# Design review: a nanobody against a Strongyloidea cyclin-domain protein

## The starting design

The target is a cyclin N-terminal domain-containing protein from Strongyloidea, possibly a single domain of it. The binder is a 124-residue nanobody.

Target: MEGGDTFNDYDPLLLEEVASANRTVIRTNGFIGVTKLFANAQVTKATLNERFAEKFPHIHLTYSKLRSIKKDLWLLSKECDVDEYTLAQAYVYFERIVCKGLISKYNRKFVAGVAFLVAVKLNDYKKPDITRVLECAEEKLRISRKELLSFELPLCSALEFDLFPPIHHIEPHLRKIMFVRL

Starting design: EVQLLESGGGEVQPGGSLRLSCAASGFDFEALNMSWYRQAPGKQREWVSTIFKNGYIFYAESVKGRFTISRDNAKNTLYLQMSSLRAEDTAVYYCARRVTLSERPKYGLGKLVWGQGTLVTVKP

The predicted pose of the binder on its target:
Amino acid sequence: MEGGDTFNDYDPLLLEEVASANRTVIRTNGFIGVTKLFANAQVTKATLNERFAEKFPHIHLTYSKLRSIKKDLWLLSKECDVDEYTLAQAYVYFERIVCKGLISKYNRKFVAGVAFLVAVKLNDYKKPDITRVLECAEEKLRISRKELLSFELPLCSALEFDLFPPIHHIEPHLRKIMFVRL
Amino acid sequence: EVQLLESGGGEVQPGGSLRLSCAASGFDFEALNMSWYRQAPGKQREWVSTIFKNGYIFYAESVKGRFTISRDNAKNTLYLQMSSLRAEDTAVYYCARRVTLSERPKYGLGKLVWGQGTLVTVKP
């Protein structure tokens, strides 16, 4: 019994809202448009990290690091010839773990790497491609294959084995990957 | 040798329809996502649509609802059915796919393999 219309509480746009909020400007009589353009150009990394930490006190990862890890996964997908849909699916897994507050400085590379590996496995990549993904992940994330594989079952369990995200979870990530650089 | 050969372009009236084909050879077509791109005179090449090997289809907003991408894995052929054509759709249309691991030394990381293109002209 699946309620496809009202399934979930994952919002693929949630963690990026701090960057969107940069466009909200202080209104004074007659000067609204100018401040919005200037604000977009001047927002600092430190300001975004502060807003992220304030909004998500349960998440033990800075906004800068979240973006850095997602960029690393994007680079990994290009090195391993993994398509954009599969990368978007890995982003869904990773962000769900982040939103649950289960990420830390100690596990973030393993969570990211294993999210990518699980997505690759579930999208019908052949065994030589999966082997290449393991090699690329070891090099790019600076982790051992043994450690990475030890996170596979814990990741799937933390996701409650809900490993086939609906299209509306995927599509926002896919649009950014296809049109906007991370 | 890898080949992507587009066909089906031509002149059409506004509101008209065309079907583009891309014959693929020299690689495992079924294993790869396939895309259409287009380049209007004086513009940068832009993405139009992708059909993923898992069956998911994604369109650029400017063509959504008017264009239909499809593939025939038995014939190694990619299609683009275009309808309700507008002057802004005038462009050279290219089929494309990503460089594979075995092709990386030749093409480099993150590149696309392109066909020669087929011209679509929507007359005023």
């Amino acid at each position: 019994m699946e309620g496809g219309d009202t399934f979930n509480d994952y919002d693929p746009l949630l963690l990026e809202e701090v960057a969107s909020a940069n466009r909200t400007v202080i209104r004074t009589n007659g000067f609204i448009g100018v401040t919005k353009l200037f604000a977009n150009a001047q927002v600092t990394k430190a300001t975004l990290n502060e807003r992220f930490a304030e909004k998500f006190p349960h998440i033990h990862l800075t906004y800068s690091k979240l973006r850095s890890i997602k960029k690393d996964l994007w680079l990994l997908s290009k090195e391993c010839d993994v398509d954009e849909y599969t990368l978007a699916q890995a982003y869904v897994y990773f962000e769900r773990i982040v939103c649950k507050g289960l990420i830390s400085k100690y596990n973030r590379k393993f969570v990211a790497g294993v999210a990518f590996l699980v997505a690759v496995k579930l999208n019908d990549y052949k065994k030589p491609d999966i082997t290449r993904v393991l090699e690329c992940a070891e090099e790019k994330l600076r982790i051992s294959r043994k450690e990475l594989l030890s996170f596979e079952l814990p990741l799937c369990s933390a996701l409650e084995f809900d490993l086939f995200p609906p299209i509306h979870h995927i599509e926002p990530h896919l649009r950014k990957i296809m049109f906007v650089r991370l | 040798e890898v080949q992507l050969l587009e066909s089906g372009g031509g002149e059409v009236q506004p509101g008209g329809s065309l079907r583009l084909s891309c014959a693929a050879s020299g690689f495992d077509f079924e294993a790869l996502n396939m895309s259409w791109y287009r380049q209007a005179p004086g513009k940068q090449r832009e993405w139009v649509s992708t059909i993923f090997k898992n069956g998911y289809i994604f369109y650029a907003e400017s063509v959504k609802g008017r264009f239909t991408i499809s593939r025939d894995n038995a014939k190694n052929t990619l299609y683009l059915q275009m309808s309700s054509l507008r002057a802004e759709d005038t462009a050279v249309y290219y089929c494309a796919r990503r460089v594979t691991l075995s092709e990386r030394p030749k093409y480099g990381l993150g590149k696309l393999v392109w066909g020669q293109g087929t011209l679509v002209t929507v007359k005023p």

All structures and outcomes here are computed predictions, and none has been tested experimentally. Numbering runs sequentially along each chain, without an antibody scheme.

The binder's framework Trp47 and CDR2 residues Phe52, Tyr56 and Phe58 cover a largely hydrophobic target face that includes Tyr85, Ile167, Leu174, Met178 and Phe179. CDR3 meets a charged area around target Lys78, Glu79, Asp81 and Arg132, while Asn33 in CDR1 rests on target Asp83.

Each candidate carries substitutions in the binder and is compared with the parent sequence, the best design up to that point.

## The hydrophobic face and its polar neighbours

With Y56Q+T100A, predicted affinity decreases. In the parent, Tyr56 lies against target Tyr85, Ile167 and Leu174, while CDR3 Thr100 only grazes target Asp81. The candidate has no reliable pose. Losing the aromatic ring is the likelier cause, though the substitutions are not separated.

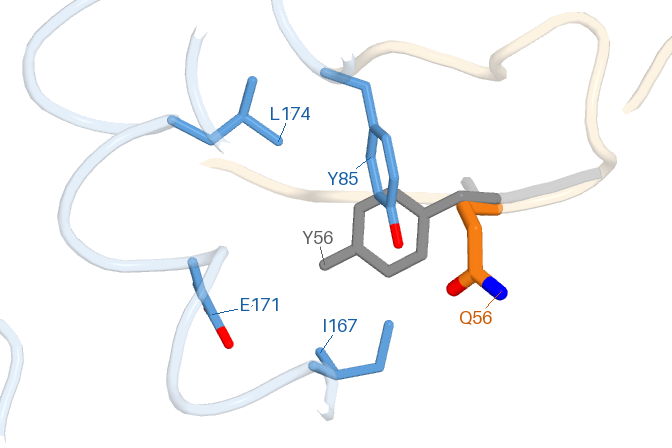
Y56Q beside target Tyr85, Ile167, Glu171 and Leu174, with the old side chain gray, the new one orange and target residues blue. In every panel, a dashed line is a polar contact in that particular model; a bond that most other predictions lack is treated as absent in the text.

If F58D is applied, binding is expected to go down. Binder Phe58 covers target Glu171, Leu174, Arg175 and Met178. The aspartate cannot be placed with confidence, but a carboxylate probably suits neither the nonpolar surface nor nearby Glu171.

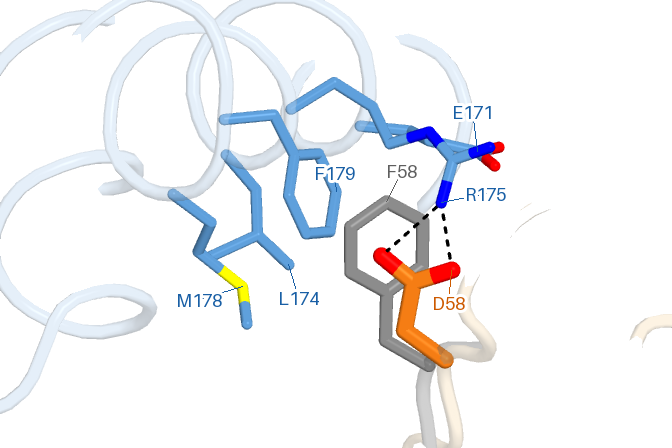
F58D beside target Glu171, Leu174, Arg175 and Met178.

For K53E in CDR2, the predicted binding outlook is negative. Lys53 only brushes the target loop of Asn123, Asp124 and Tyr125, and the candidate's placement is uncertain. Repulsion from target Asp83 and Asp124 could explain why so light a contact matters.

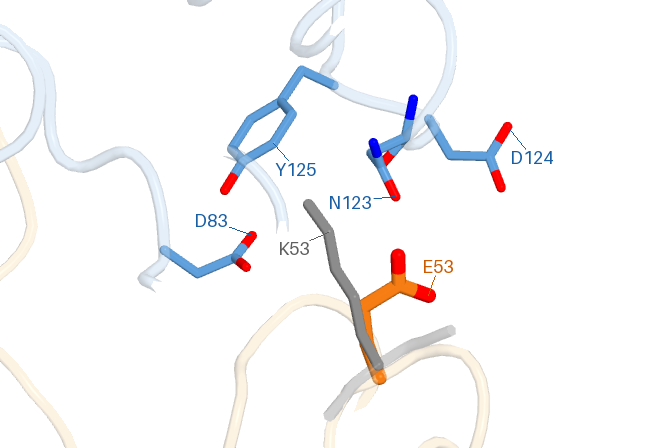
K53E overlaid on the parent pose, near target Asp83, Asn123, Asp124 and Tyr125.

Following F58N+R104H, modelled affinity falls. Besides the Phe58 ring, this removes CDR3 Arg104, which hydrogen-bonds to the backbone of target Glu79 but sits near the like-charged target Arg132. No dependable pose emerges. Lost nonpolar packing would agree with F58D, although either substitution may contribute.

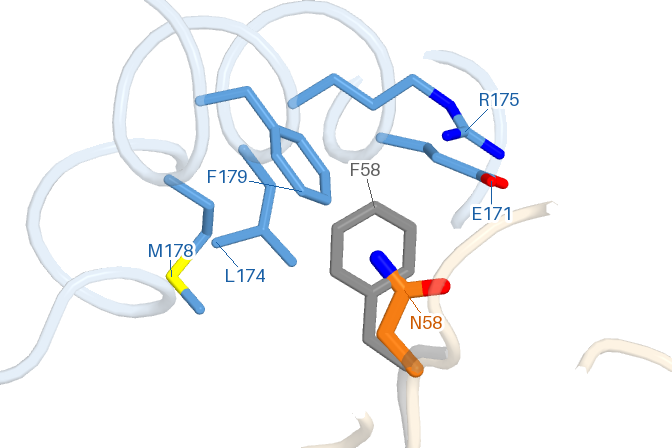
F58N overlaid on the parent pose, near target Glu171, Leu174, Arg175 and Met178.

If K53N+R104N is made, binding is predicted to weaken. The parent's light touch on the target's Asn123 loop and its bond to the Glu79 backbone are both at stake, and the new contacts are unresolved. Removing positive charges beside acidic target residues is a plausible cost.

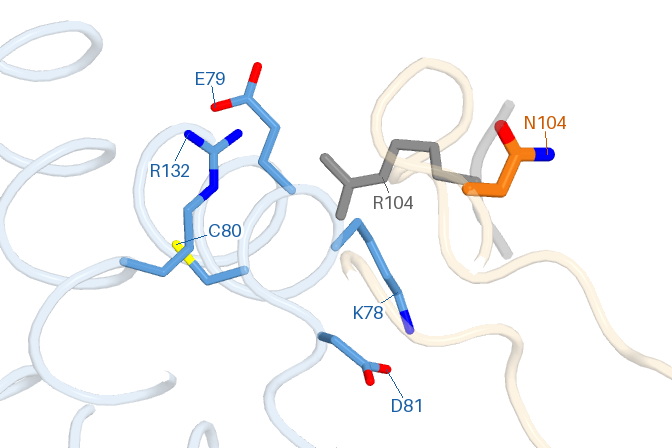
R104N overlaid on the parent pose, near target Lys78, Glu79, Asp81 and Arg132.

The computed outlook for K53R is strongly positive, and this candidate becomes the parent sequence. Where lysine hardly engages, Arg53 lies against target Asp83 and Tyr125 and hydrogen-bonds to the Asn123 backbone. The charge is unchanged, so the gain probably comes from the reach and flat, hydrogen-bonding shape of the guanidinium group. Elsewhere, binder Asn33 gains a hydrogen bond to target Glu84, and target Arg175 loses both its salt bridge with binder Glu61 and its unfavourable proximity to binder Lys64.

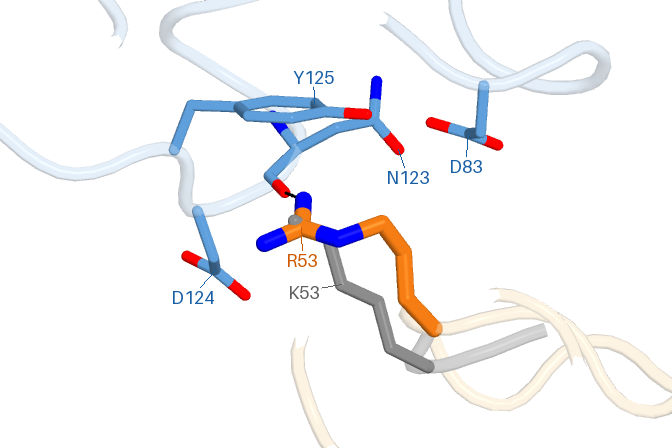
K53R beside target Asp83, Asn123, Asp124 and Tyr125.

With F58H, predicted affinity drops sharply. Binder Phe58 now touches target Glu171, Arg175 and Met178, whereas histidine retains only Glu171. A smaller, more polar ring seems a poor match for this surface.

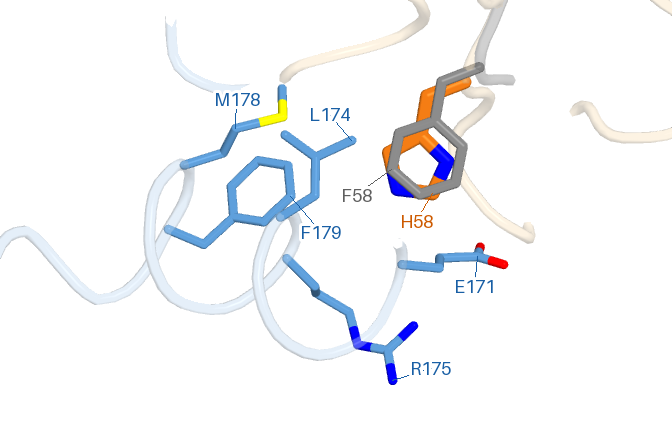
F58H beside target Glu171, Leu174, Arg175 and Met178.

If F58L+L101S is applied, binding is expected to rise greatly, and both substitutions are carried forward. Leu58 keeps the phenylalanine's partners and adds target Leu174. In CDR3, Leu101 merely rests on target Asp81 and Arg132, whereas Ser101 hydrogen-bonds to both and also engages Asp81 through its backbone.

Binder Thr50 now meets target Met178, and binder Tyr56 bonds to target Glu171. Binder Arg98 gives up its salt bridge and hydrogen bond to target Asp81 and approaches the like-charged Lys78. Both new side chains appear to suit their surroundings, so neither can take sole credit.

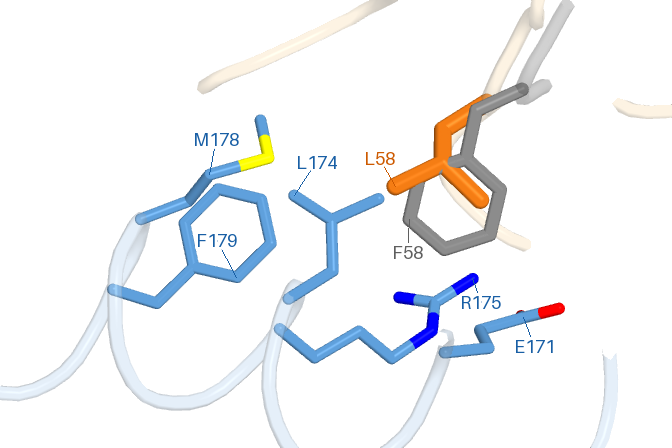
F58L beside target Glu171, Leu174, Arg175 and Met178.

## Around target Asp83, Glu84 and the Asn123 loop

For N33V+F52R, the predicted outlook is strongly negative. In the parent, Asn33 hydrogen-bonds to target Glu84, and Phe52 sits on target Leu174 and Met178. The candidate finds no convincing pose. Valine cannot make that side-chain bond and arginine brings charge to a nonpolar patch, so both may hurt.

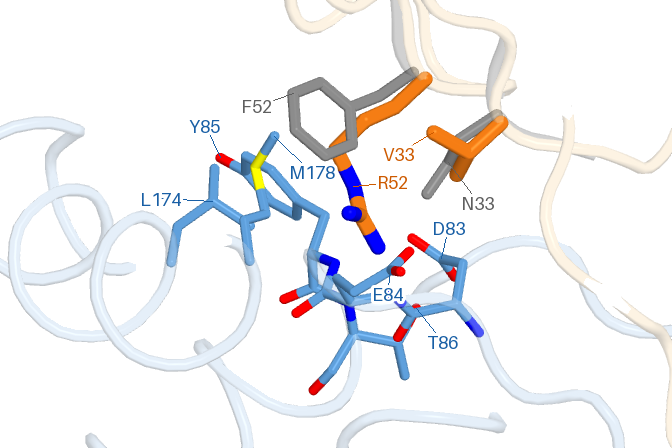
N33V+F52R overlaid on the parent pose, near target Asp83, Glu84, Leu174 and Met178.

After the reversion R53K, modelled affinity decreases. Lysine still touches target Asp83 and hydrogen-bonds to Tyr125, but the bond to the Asn123 backbone disappears. Packing on target Met178 and Phe179 also thins, and new bonds from binder Tyr59 and Glu61 to target Arg175 apparently do not compensate.

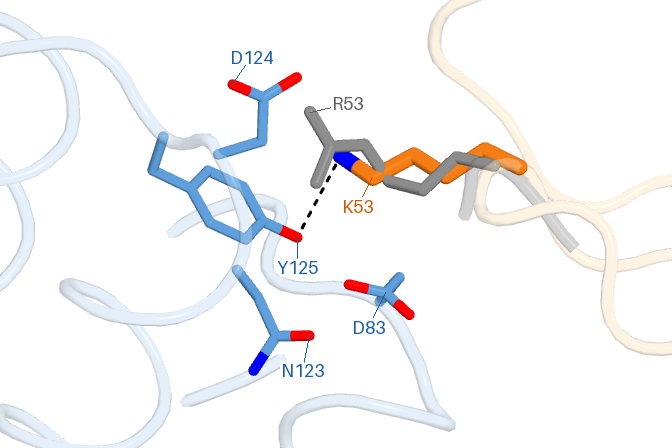
R53K beside target Asp83, Asn123, Asp124 and Tyr125.

If N33S is introduced, binding is predicted to go up, and the substitution joins the parent sequence. Serine preserves the hydrogen bond to target Glu84, and its smaller size may let its neighbours settle closer. Binder Phe52 now touches Glu84, and binder Arg53 adds a salt bridge to target Asp83 and a bond to the Asp124 backbone, although binder Leu58 leaves target Met178.

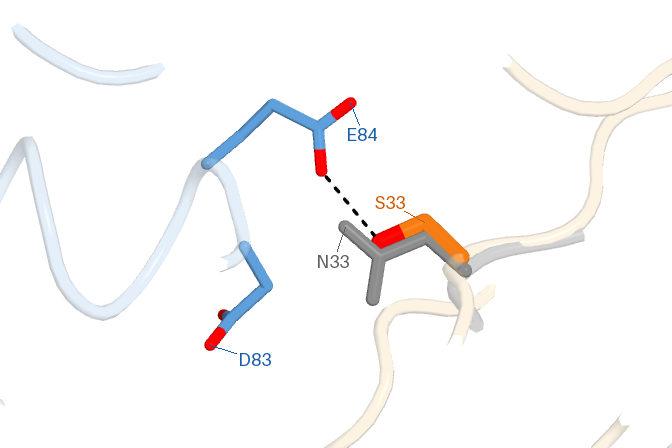
N33S beside target Asp83 and Glu84.

F52R alone has a strongly negative computed outlook. Binder Phe52 lies against target Glu84, Leu174 and Met178, and the arginine candidate cannot be reliably positioned. This substitution is therefore damaging without N33V, probably because the site needs nonpolar packing despite the acid nearby.

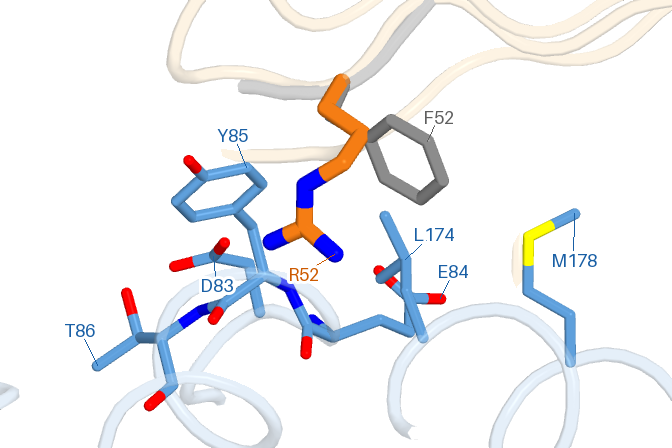
F52R overlaid on the parent pose, near target Glu84, Tyr85, Leu174 and Met178.

With S33T+R53K, predicted affinity declines. Thr33 keeps the bond to target Glu84, but Lys53 only rests on target Asp83, without the salt bridge or loop contacts. Binder Leu109 also parts from target Trp74. The contacts point to position 53, leaving threonine's own effect unknown.

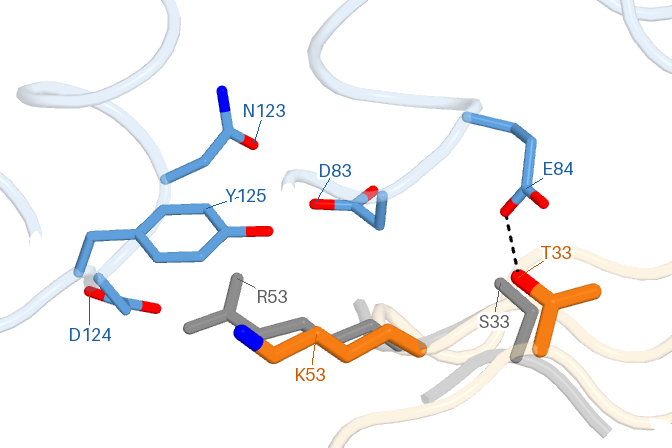
S33T+R53K beside target Asp83, Glu84, Asn123, Asp124 and Tyr125.

If R53K is applied with Ser33 retained, binding is again expected to go down. Arginine's network shrinks to simple contact with target Asp83, and binder Leu109 again loses target Trp74. Binder Tyr37 reaches target Leu182, and binder Tyr59 and Glu61 bond to target Arg175, yet lysine alone is enough to produce a loss.

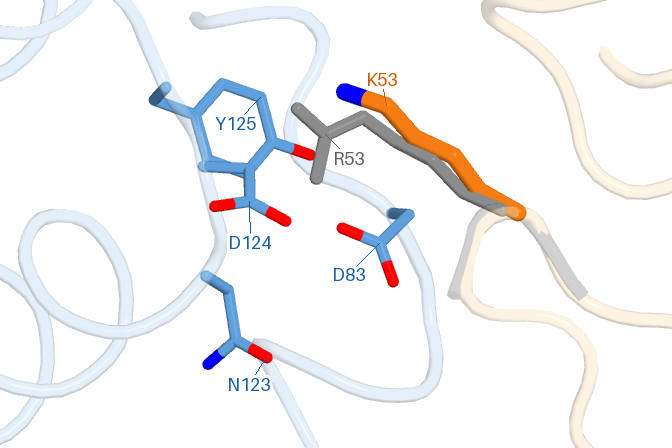
R53K near target Asp83 and the Asn123, Asp124 and Tyr125 loop.

The modelled outlook for R53E is strongly negative. Glutamate can neither pair with target Asp83 nor donate hydrogen bonds to the Asn123 and Asp124 backbone as arginine does. With no trustworthy pose, charge repulsion remains an inference, but it agrees with K53E.

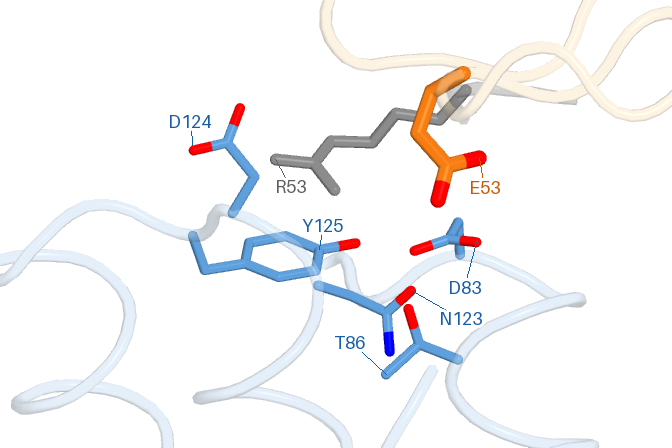
R53E overlaid on the parent pose, near target Asp83, Asn123, Asp124 and Tyr125.

Following N54Y in CDR2, predicted affinity falls steeply. Asn54 rests on target Tyr85, whereas tyrosine contacts target Asn123 and bonds to its backbone. Binder Arg53 gains a bond to target Tyr125 but loses those to Asn123 and Asp124, and binder Ser101 leaves target Glu79. The bulky ring appears to compete with arginine for the loop.

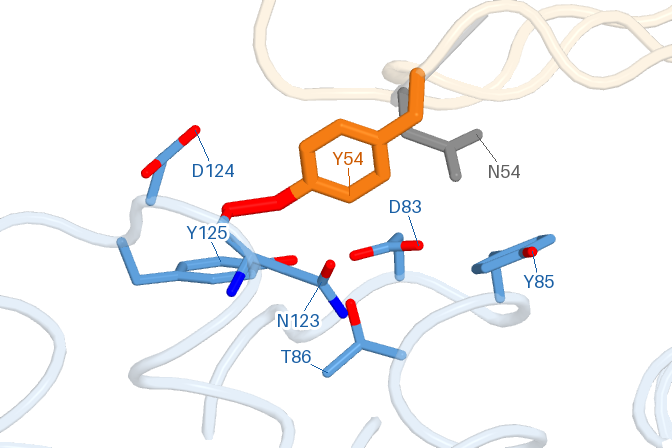
N54Y beside target Tyr85, Asn123, Asp124 and Tyr125.

## The target helix at Trp74 and Lys78

If L109V is made in CDR3, binding is expected to stay about flat, and the parent sequence keeps leucine. Both side chains lie against target Trp74 and Lys78, which suggests that a shorter aliphatic group serves about as well.

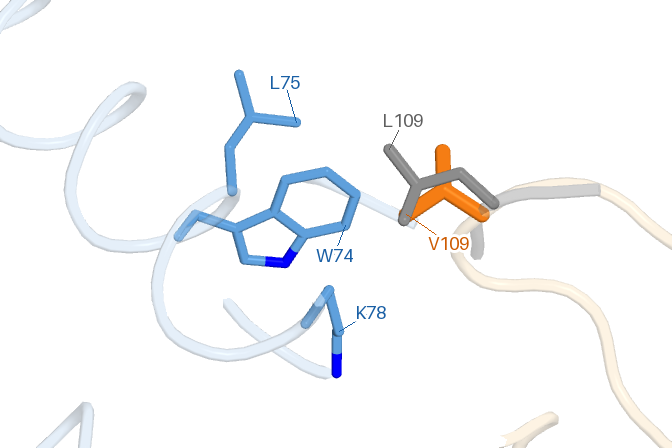
L109V beside target Trp74, Leu75 and Lys78.

## The whole interface

The best design overall carries N33S+K53R+F58L+L101S. It is predicted to bind far better than the starting design, with a confidently modelled interface.

Final design: EVQLLESGGGEVQPGGSLRLSCAASGFDFEALSMSWYRQAPGKQREWVSTIFRNGYILYAESVKGRFTISRDNAKNTLYLQMSSLRAEDTAVYYCARRVTSSERPKYGLGKLVWGQGTLVTVKP

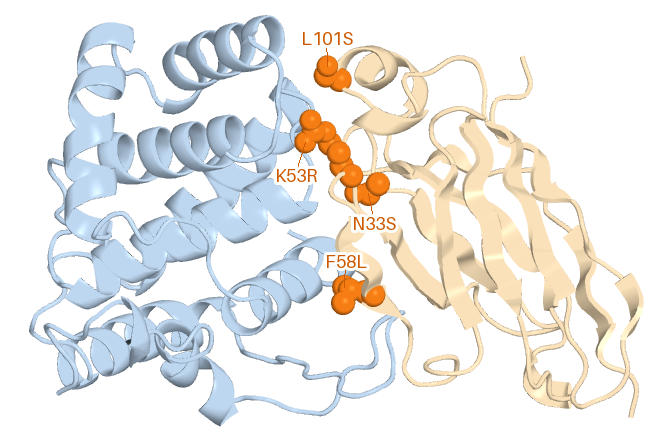
The final complex, with the target pale blue, the binder pale orange and the side chains that differ from the start shown as orange spheres.

The predictions favor arginine at binder position 53, linking target Asp83 to the backbone of Asn123 and Asp124. They also favor a small hydrogen-bonding residue, serine, at position 33 facing target Glu84.

On the hydrophobic face around target Leu174, they favor aromatic or aliphatic binder residues: Phe52, Tyr56 and Leu58. In CDR3, polar Ser101 appears to suit target Asp81 and Arg132, Arg104 pairs with target Glu79, and position 109 accepts leucine or valine. Support for Tyr56, Leu58, Ser101 and Arg104 comes only from paired substitutions.

The predictions argue against lysine or glutamate at binder position 53, arginine at 52, acidic or polar side chains at 58, and a bulky tyrosine at 54 that may displace Arg53 from the target's backbone.